The starting design is a 75-residue minibinder that lays two helices against a cold-shock DNA-binding domain protein from Alphaproteobacteria. Every structure and binding outcome described here comes from computational prediction, not measurement.

Target sequence: MKLETNRMSQGTVKWFNTQKGYGFIDPDDSGNDVFVHITAVQNSGLNGLNEGQKVTYELEEQRNGKMAAVNLEVVE

Starting design: MSLRQLRNMVEWMIDFAEEQVEDEGADPEDEFRSARENIEEIRRREGGFSQRDVERFARFLERELRRFLRRLRRQ

The binder's first helix crosses the target's exposed aromatic side chains. Met9, Trp12, Met13 and Phe16 together cover target Trp15, Tyr22, Phe24, Phe35 and His37, while Asp15 and Asp23 form salt bridges with target Lys66 and Arg63, respectively. On the second helix, Ser34, Glu37 and Asn38 gather around target Lys20, Ile42 rests on target Trp15, and Arg45 pairs with target Glu51. Throughout, residues belong to the binder unless marked as the target's.

## Design 1: positions 5 and 46

With lysine in place of Gln5 and phenylalanine in place of Glu46, the design is predicted to bind more favorably than the start. Both original side chains only graze the target. Lys5 now hydrogen-bonds to the backbone of target Gly31, and Phe46 lies against target Lys14 and Trp15. Either contact could account for the gain. Both edits carry forward, and this design becomes the current lead.

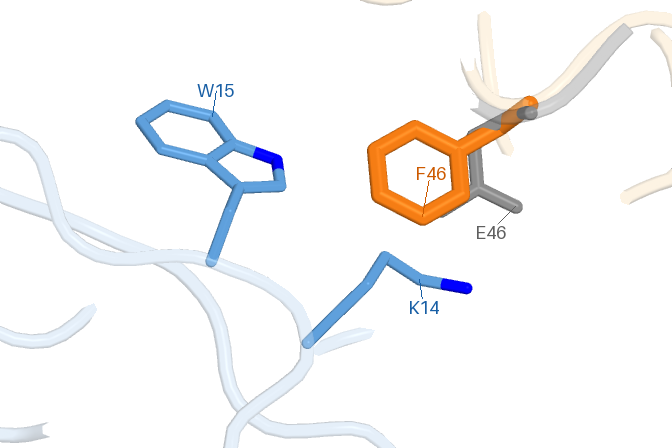
Phenylalanine in place of Glu46 beside target Lys14 and Trp15, with the old side chain gray, the new one orange and target residues blue. The close-ups each come from a single predicted structure, whose polar contacts are dashed; a bond that most other predictions lack is treated as absent in the text.

## Design 2: position 12

With phenylalanine in place of Trp12, predicted binding goes down. In the current lead, the tryptophan spans target Phe24, Phe35, Gln62, Asn64, Lys66 and Ala68. Phenylalanine keeps the aromatic partners and the lysine but loses the rest, suggesting that the site rewards the breadth of the double ring.

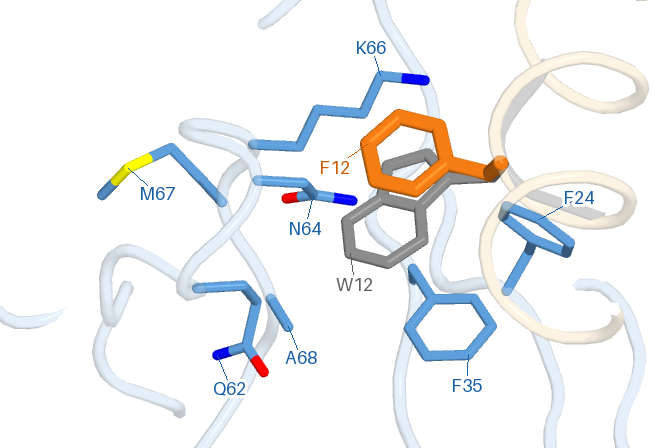
Phenylalanine in place of Trp12, with target residues including Phe24, Phe35 and Lys66.

## Design 3: positions 12 and 16

The model suggests that leucine in place of both Trp12 and Phe16 leaves affinity far lower than before. The original rings cover much of the target's aromatic face, which branched leucines probably match poorly. The variant cannot be placed reliably on the target, so its contacts are unknown.

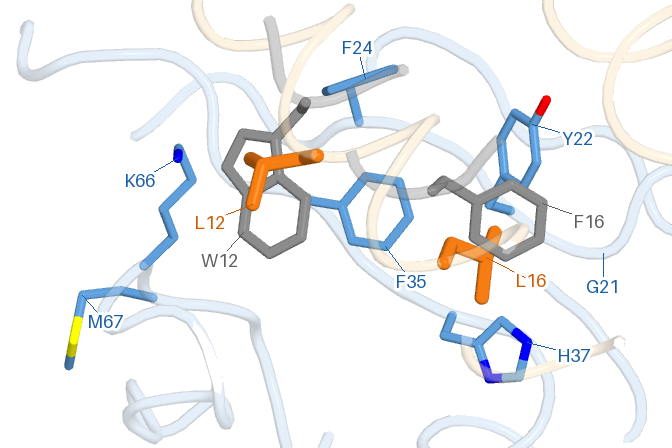
Leucine in place of Trp12 and Phe16, with target residues including Tyr22, Phe24, Phe35 and His37.

## Design 4: positions 8 and 23

Leucine in place of Asn8 and glutamate in place of Asp23 render the modelled binder about as sticky as the current lead. Leucine leans on target Asn32 as asparagine does, and the longer acid still pairs with target Arg63. Each edit preserves an existing role, and neither is kept.

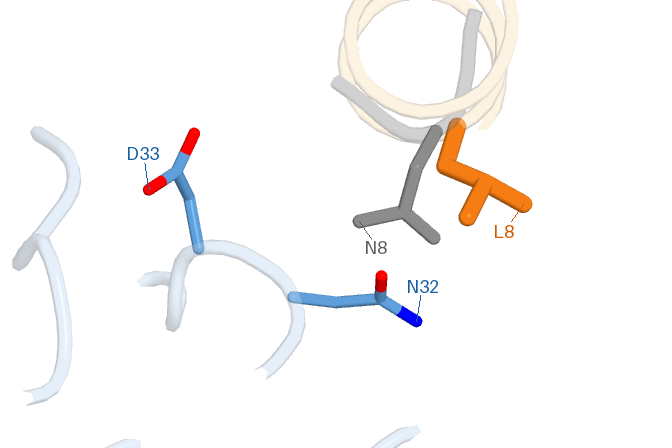
Leucine in place of Asn8, near target Asn32 and Asp33.

## Design 5: positions 5 and 19

With histidine in place of Lys5 and lysine in place of Glu19, the computed interaction is weakened. Histidine gives up the hydrogen bond to target Gly31 and only brushes that loop. Lys19 puts a positive charge close to target Arg63, where an acid sat before. The lost bond and charge repulsion are both plausible causes.

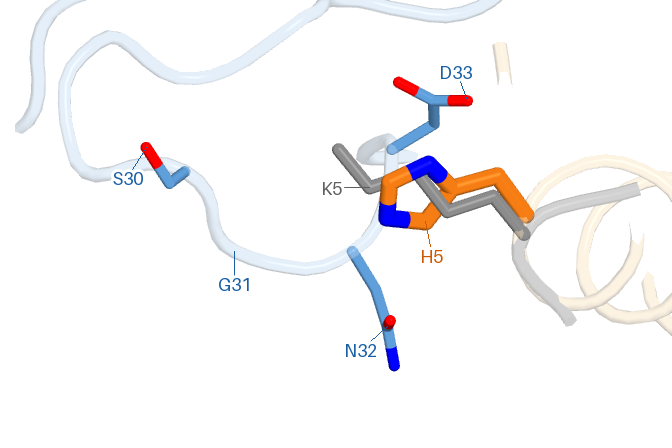
Histidine in place of Lys5, beside the target loop from Ser30 to Asp33.

## Design 6: position 42

With alanine in place of Ile42, the design is predicted to bind less favorably than the current lead. Isoleucine presses against target Trp15, which alanine's methyl group hardly reaches. No other contact changes, so the likely cost is reduced nonpolar cover for that ring.

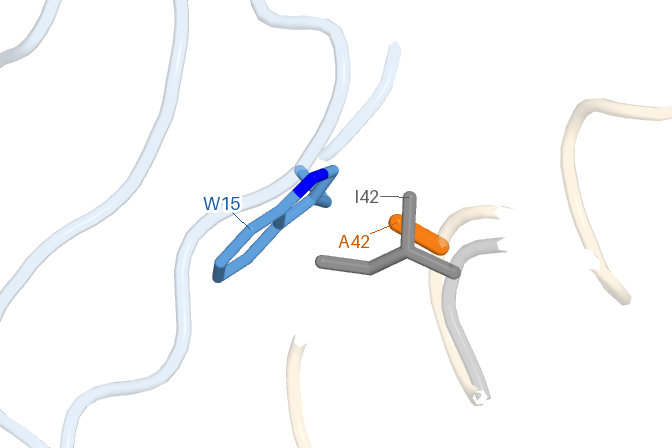
Alanine in place of Ile42, beside target Trp15.

## Design 7: positions 5 and 13

With serine in place of Lys5 and phenylalanine in place of Met13, predicted binding drops sharply. Serine trades the bond to target Gly31 for one to target Asp33. Phe13 meets target Trp15, Tyr22 and Phe24 just as methionine does, but neighboring Trp12 loses target Gln62 and Ala68. The rigid ring may disturb how the helix sits, though its effect cannot be separated from the serine's.

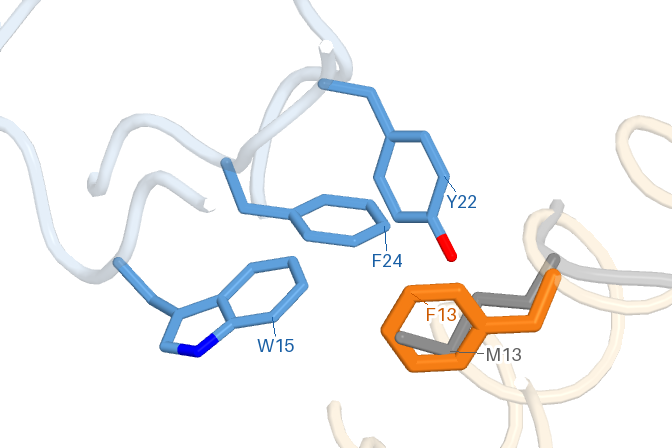
Phenylalanine in place of Met13, with target Trp15, Tyr22 and Phe24.

## Design 8: position 12

The model suggests that histidine in place of Trp12 leaves affinity lower. Like phenylalanine, histidine retains target Phe24, Phe35 and Lys66 but misses target Gln62, Asn64 and Ala68. That polar and nonpolar single rings lose the same partners points to size as tryptophan's advantage.

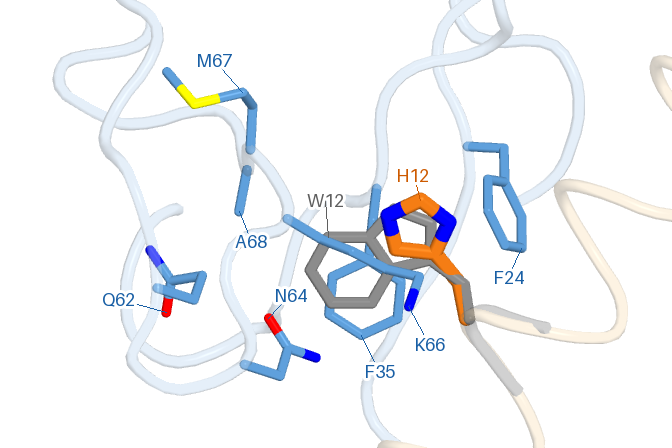
Histidine in place of Trp12, with target residues including Phe24, Phe35, Gln62 and Lys66.

## Design 9: position 45

Lysine in place of Arg45 makes the binder no more or less sticky to any clear degree in the prediction. The salt bridge with target Glu51 survives, so either long, positive side chain appears to serve. The current lead keeps its arginine.

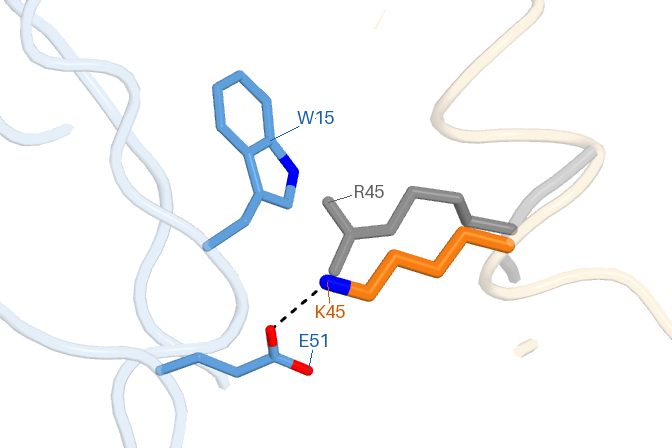
Lysine in place of Arg45, with target Trp15 and Glu51.

## Design 10: position 9

With phenylalanine in place of Met9, the modelled interaction is weakened. In the current lead, methionine touches target Lys14, Trp15, Phe24 and Asp33, whereas the ring keeps only the aromatic pair. Nearby, Lys5 loses its bond to target Gly31 and Trp12 loses target Ala68. A flexible chain seems to fit here with less disturbance to its neighbors.

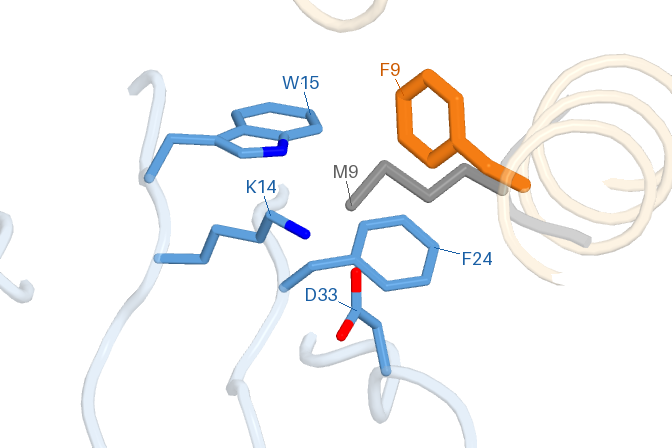
Phenylalanine in place of Met9, with target Lys14, Trp15, Phe24 and Asp33.

## Design 11: positions 11 and 12

With aspartate in place of Glu11 and glycine in place of Trp12, the design is computed to bind far less favorably. No dependable bound arrangement emerges. Glu11 only skims target Lys66, so removal of the broadly engaged tryptophan is the likelier cause, in line with the single edits at position 12.

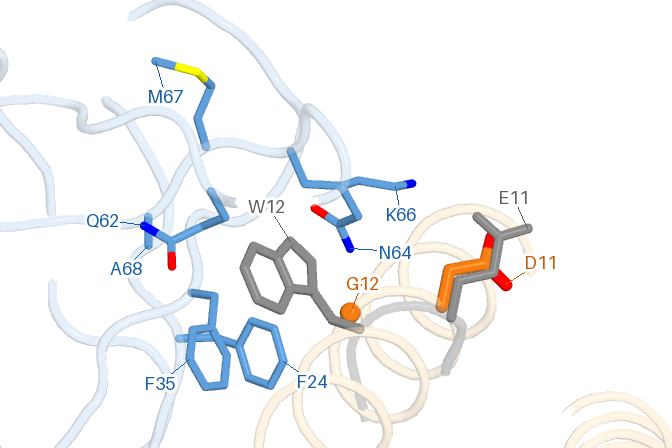
Glycine in place of Trp12 and aspartate in place of Glu11, with target residues including Phe24, Phe35 and Lys66.

## Design 12: positions 16 and 38

With threonine in place of Phe16 and isoleucine in place of Asn38, predicted binding stays roughly put. Threonine holds target Tyr22 but lets go of target Phe35 and His37. Isoleucine forfeits the hydrogen bond to target Tyr22, stays against target Lys20 and adds target Trp15, while Glu31 gains a salt bridge to that lysine. Gains may offset losses, or both edits may matter little. Neither carries forward.

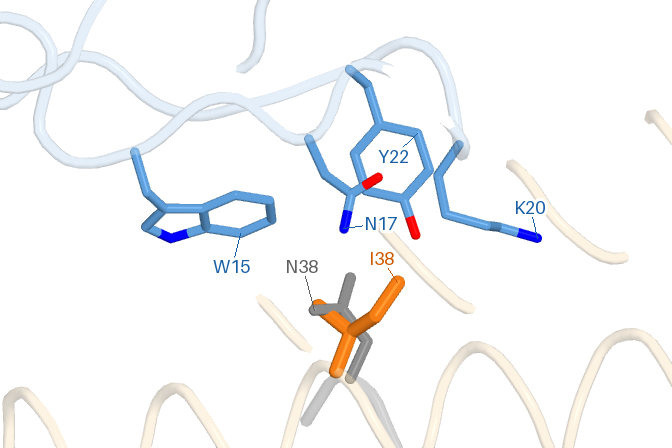
Isoleucine in place of Asn38, with target Trp15, Asn17, Lys20 and Tyr22.

## Design 13: positions 1 and 11

The model suggests that isoleucine in place of Met1 and arginine in place of Glu11 leave affinity much lower. Isoleucine settles more closely on target Lys14, and arginine, like glutamate, scarcely meets target Lys66. Trp12 loses target Gln62 and Asn64. Reversing a charge near the target's lysine could be unfavorable, but the contacts do not explain so large a drop.

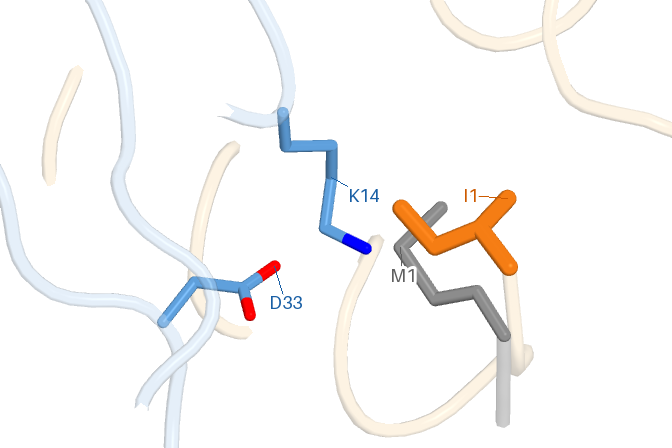
Isoleucine in place of Met1, near target Lys14 and Asp33.

## Design 14: positions 21 and 49

Isoleucine in place of both Val21 and Phe49 renders the modelled binder less sticky. Neither position has a lasting contact with the target before or after, and the only interface change is an added salt bridge from Glu11 to target Lys66. The contacts offer no explanation; the binder's own packing may be affected.

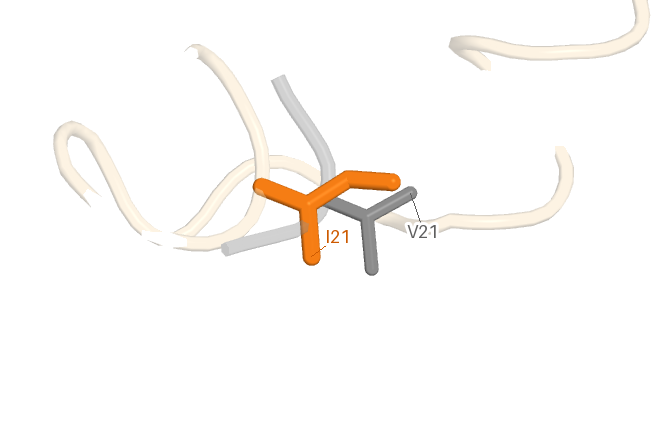
Isoleucine in place of Val21, with no target residue close enough to be drawn.

## Design 15: position 45

With alanine in place of Arg45, the predicted interaction is weakened. The salt bridge to target Glu51 disappears and nothing replaces it. Since lysine is tolerated here, what seems to count is a positive charge that reaches the acid.

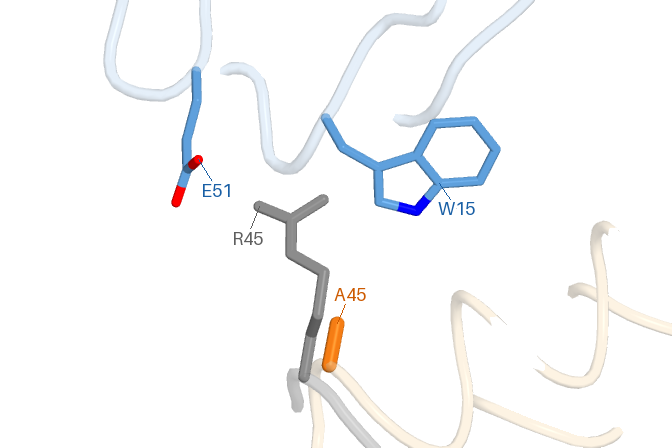
Alanine in place of Arg45, with target Trp15 and Glu51.

## Design 16: position 38

With serine in place of Asn38, the design is computed to bind more favorably. Serine keeps the hydrogen bond to target Tyr22, adds one to target Lys20 and touches target Trp15. The backbone of Ser34 also bonds to that lysine, and Glu19 pairs with target Arg63, although Met13 and Phe46 slip off target Trp15. The small hydroxyl side chain plausibly allows a snugger polar network. This design becomes the current lead.

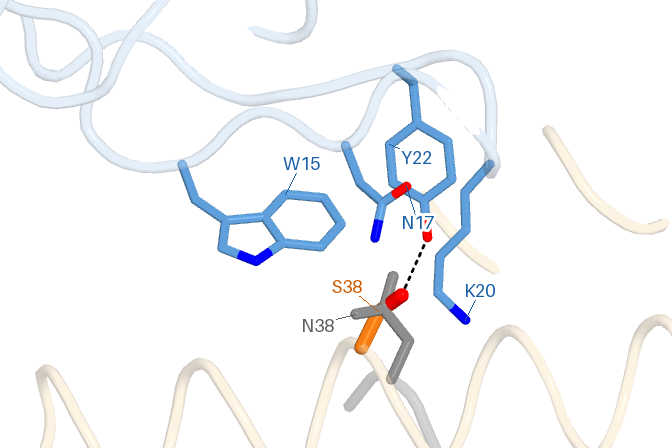
Serine in place of Asn38, with target Trp15, Asn17, Lys20 and Tyr22.

## Design 17: positions 11 and 16

With glycine in place of Glu11 and histidine in place of Phe16, predicted binding goes up. Position 11 remains at the fringe of target Lys66. Histidine keeps a ring against target Tyr22 and Phe35 but no longer meets target His37. These contacts do not account for the gain, and neither edit can be credited alone. Both join the current lead.

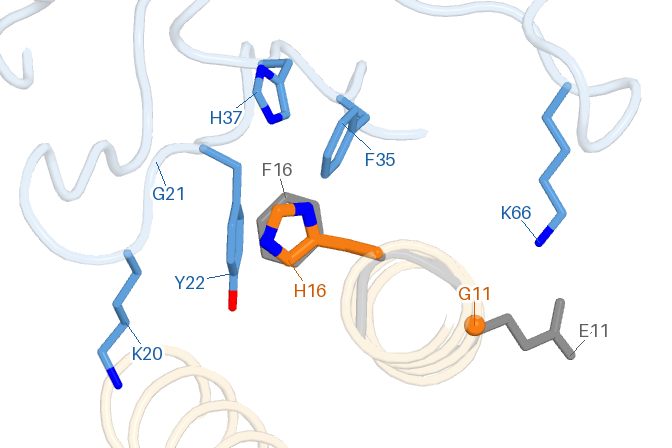
Histidine in place of Phe16 and glycine in place of Glu11, with target residues including Tyr22, Phe35, His37 and Lys66.

## Design 18: positions 34 and 37

The model suggests that aspartate in place of both Ser34 and Glu37 leaves affinity lower. Asp34 exchanges serine's hydrogen bonds to target Lys20 for a salt bridge, while the shorter Asp37 loses its own bridge to that lysine. Glu41 also stops resting on target Trp15. Relocating the charge pair apparently fails to repay these losses.

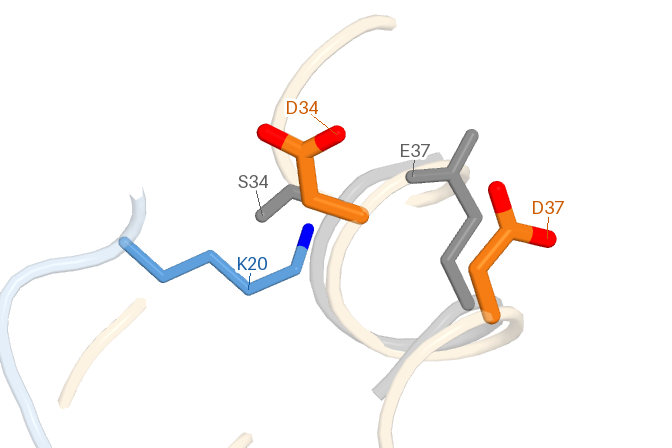
Aspartate in place of Ser34 and Glu37, beside target Lys20.

## Design 19: positions 34 and 41

Alanine in place of Ser34 and aspartate in place of Glu41 render the binder less sticky in the prediction. Alanine touches target Lys20 without serine's hydrogen bonds. Asp41 still bonds to target Trp15 but no longer lies against it, and Ser38 loses its bond to target Tyr22. Both the missing hydroxyl and the shorter acid could contribute.

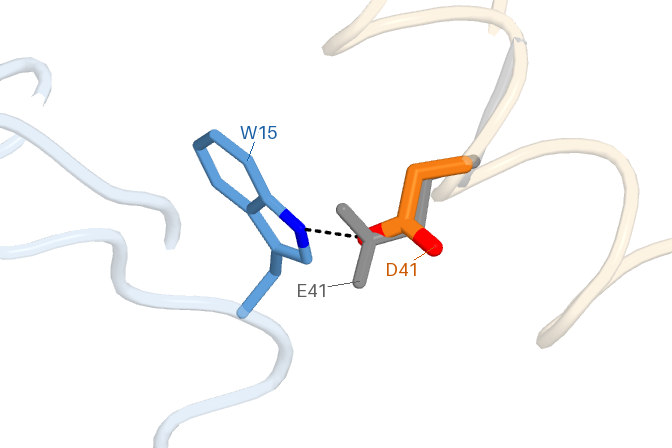
Aspartate in place of Glu41, beside target Trp15.

## The final design

Design 17 is the best overall, with predicted binding far better than the start's. It carries lysine in place of Gln5, glycine in place of Glu11, histidine in place of Phe16, serine in place of Asn38 and phenylalanine in place of Glu46.

Final sequence: MSLRKLRNMVGWMIDHAEEQVEDEGADPEDEFRSARESIEEIRRRFGGFSQRDVERFARFLERELRRFLRRLRRQ

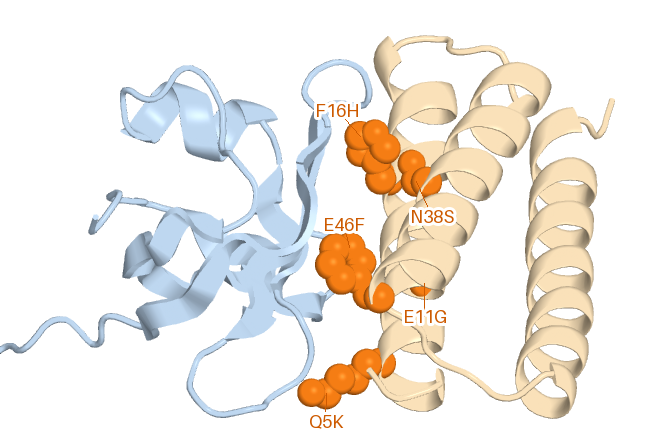
The whole final complex, with the target pale blue, the binder pale orange and side chains that differ from the start as orange spheres.

## What this target wants

The predictions favor tryptophan at position 12, broad enough to reach from target Phe24 and Phe35 to target Gln62, Asn64 and Ala68. Around it they favor flexible methionine at 9, and possibly at 13, along with a substantial nonpolar side chain at 42 against target Trp15. Position 16 appears more permissive, with histidine favored in combination with Gly11.

At the polar edges, they favor serine at 38, bonding to target Lys20 and Tyr22, and arginine or lysine at 45 for target Glu51. Paired edits give less direct support to Lys5 at the target's Gly31 loop, Phe46 on target Lys14, Ser34 and Glu37 around target Lys20, and Glu41 on target Trp15. Acids at 15, 19 and 23 complement target Lys66 and Arg63.

The predictions disfavor shrinking Trp12, cutting Ile42 or Arg45 back to alanine, and putting phenylalanine at 9. More tentatively, they argue against positive charges at 11 or 19, shorter acids at 37 or 41, and treating positions away from the interface as free to change.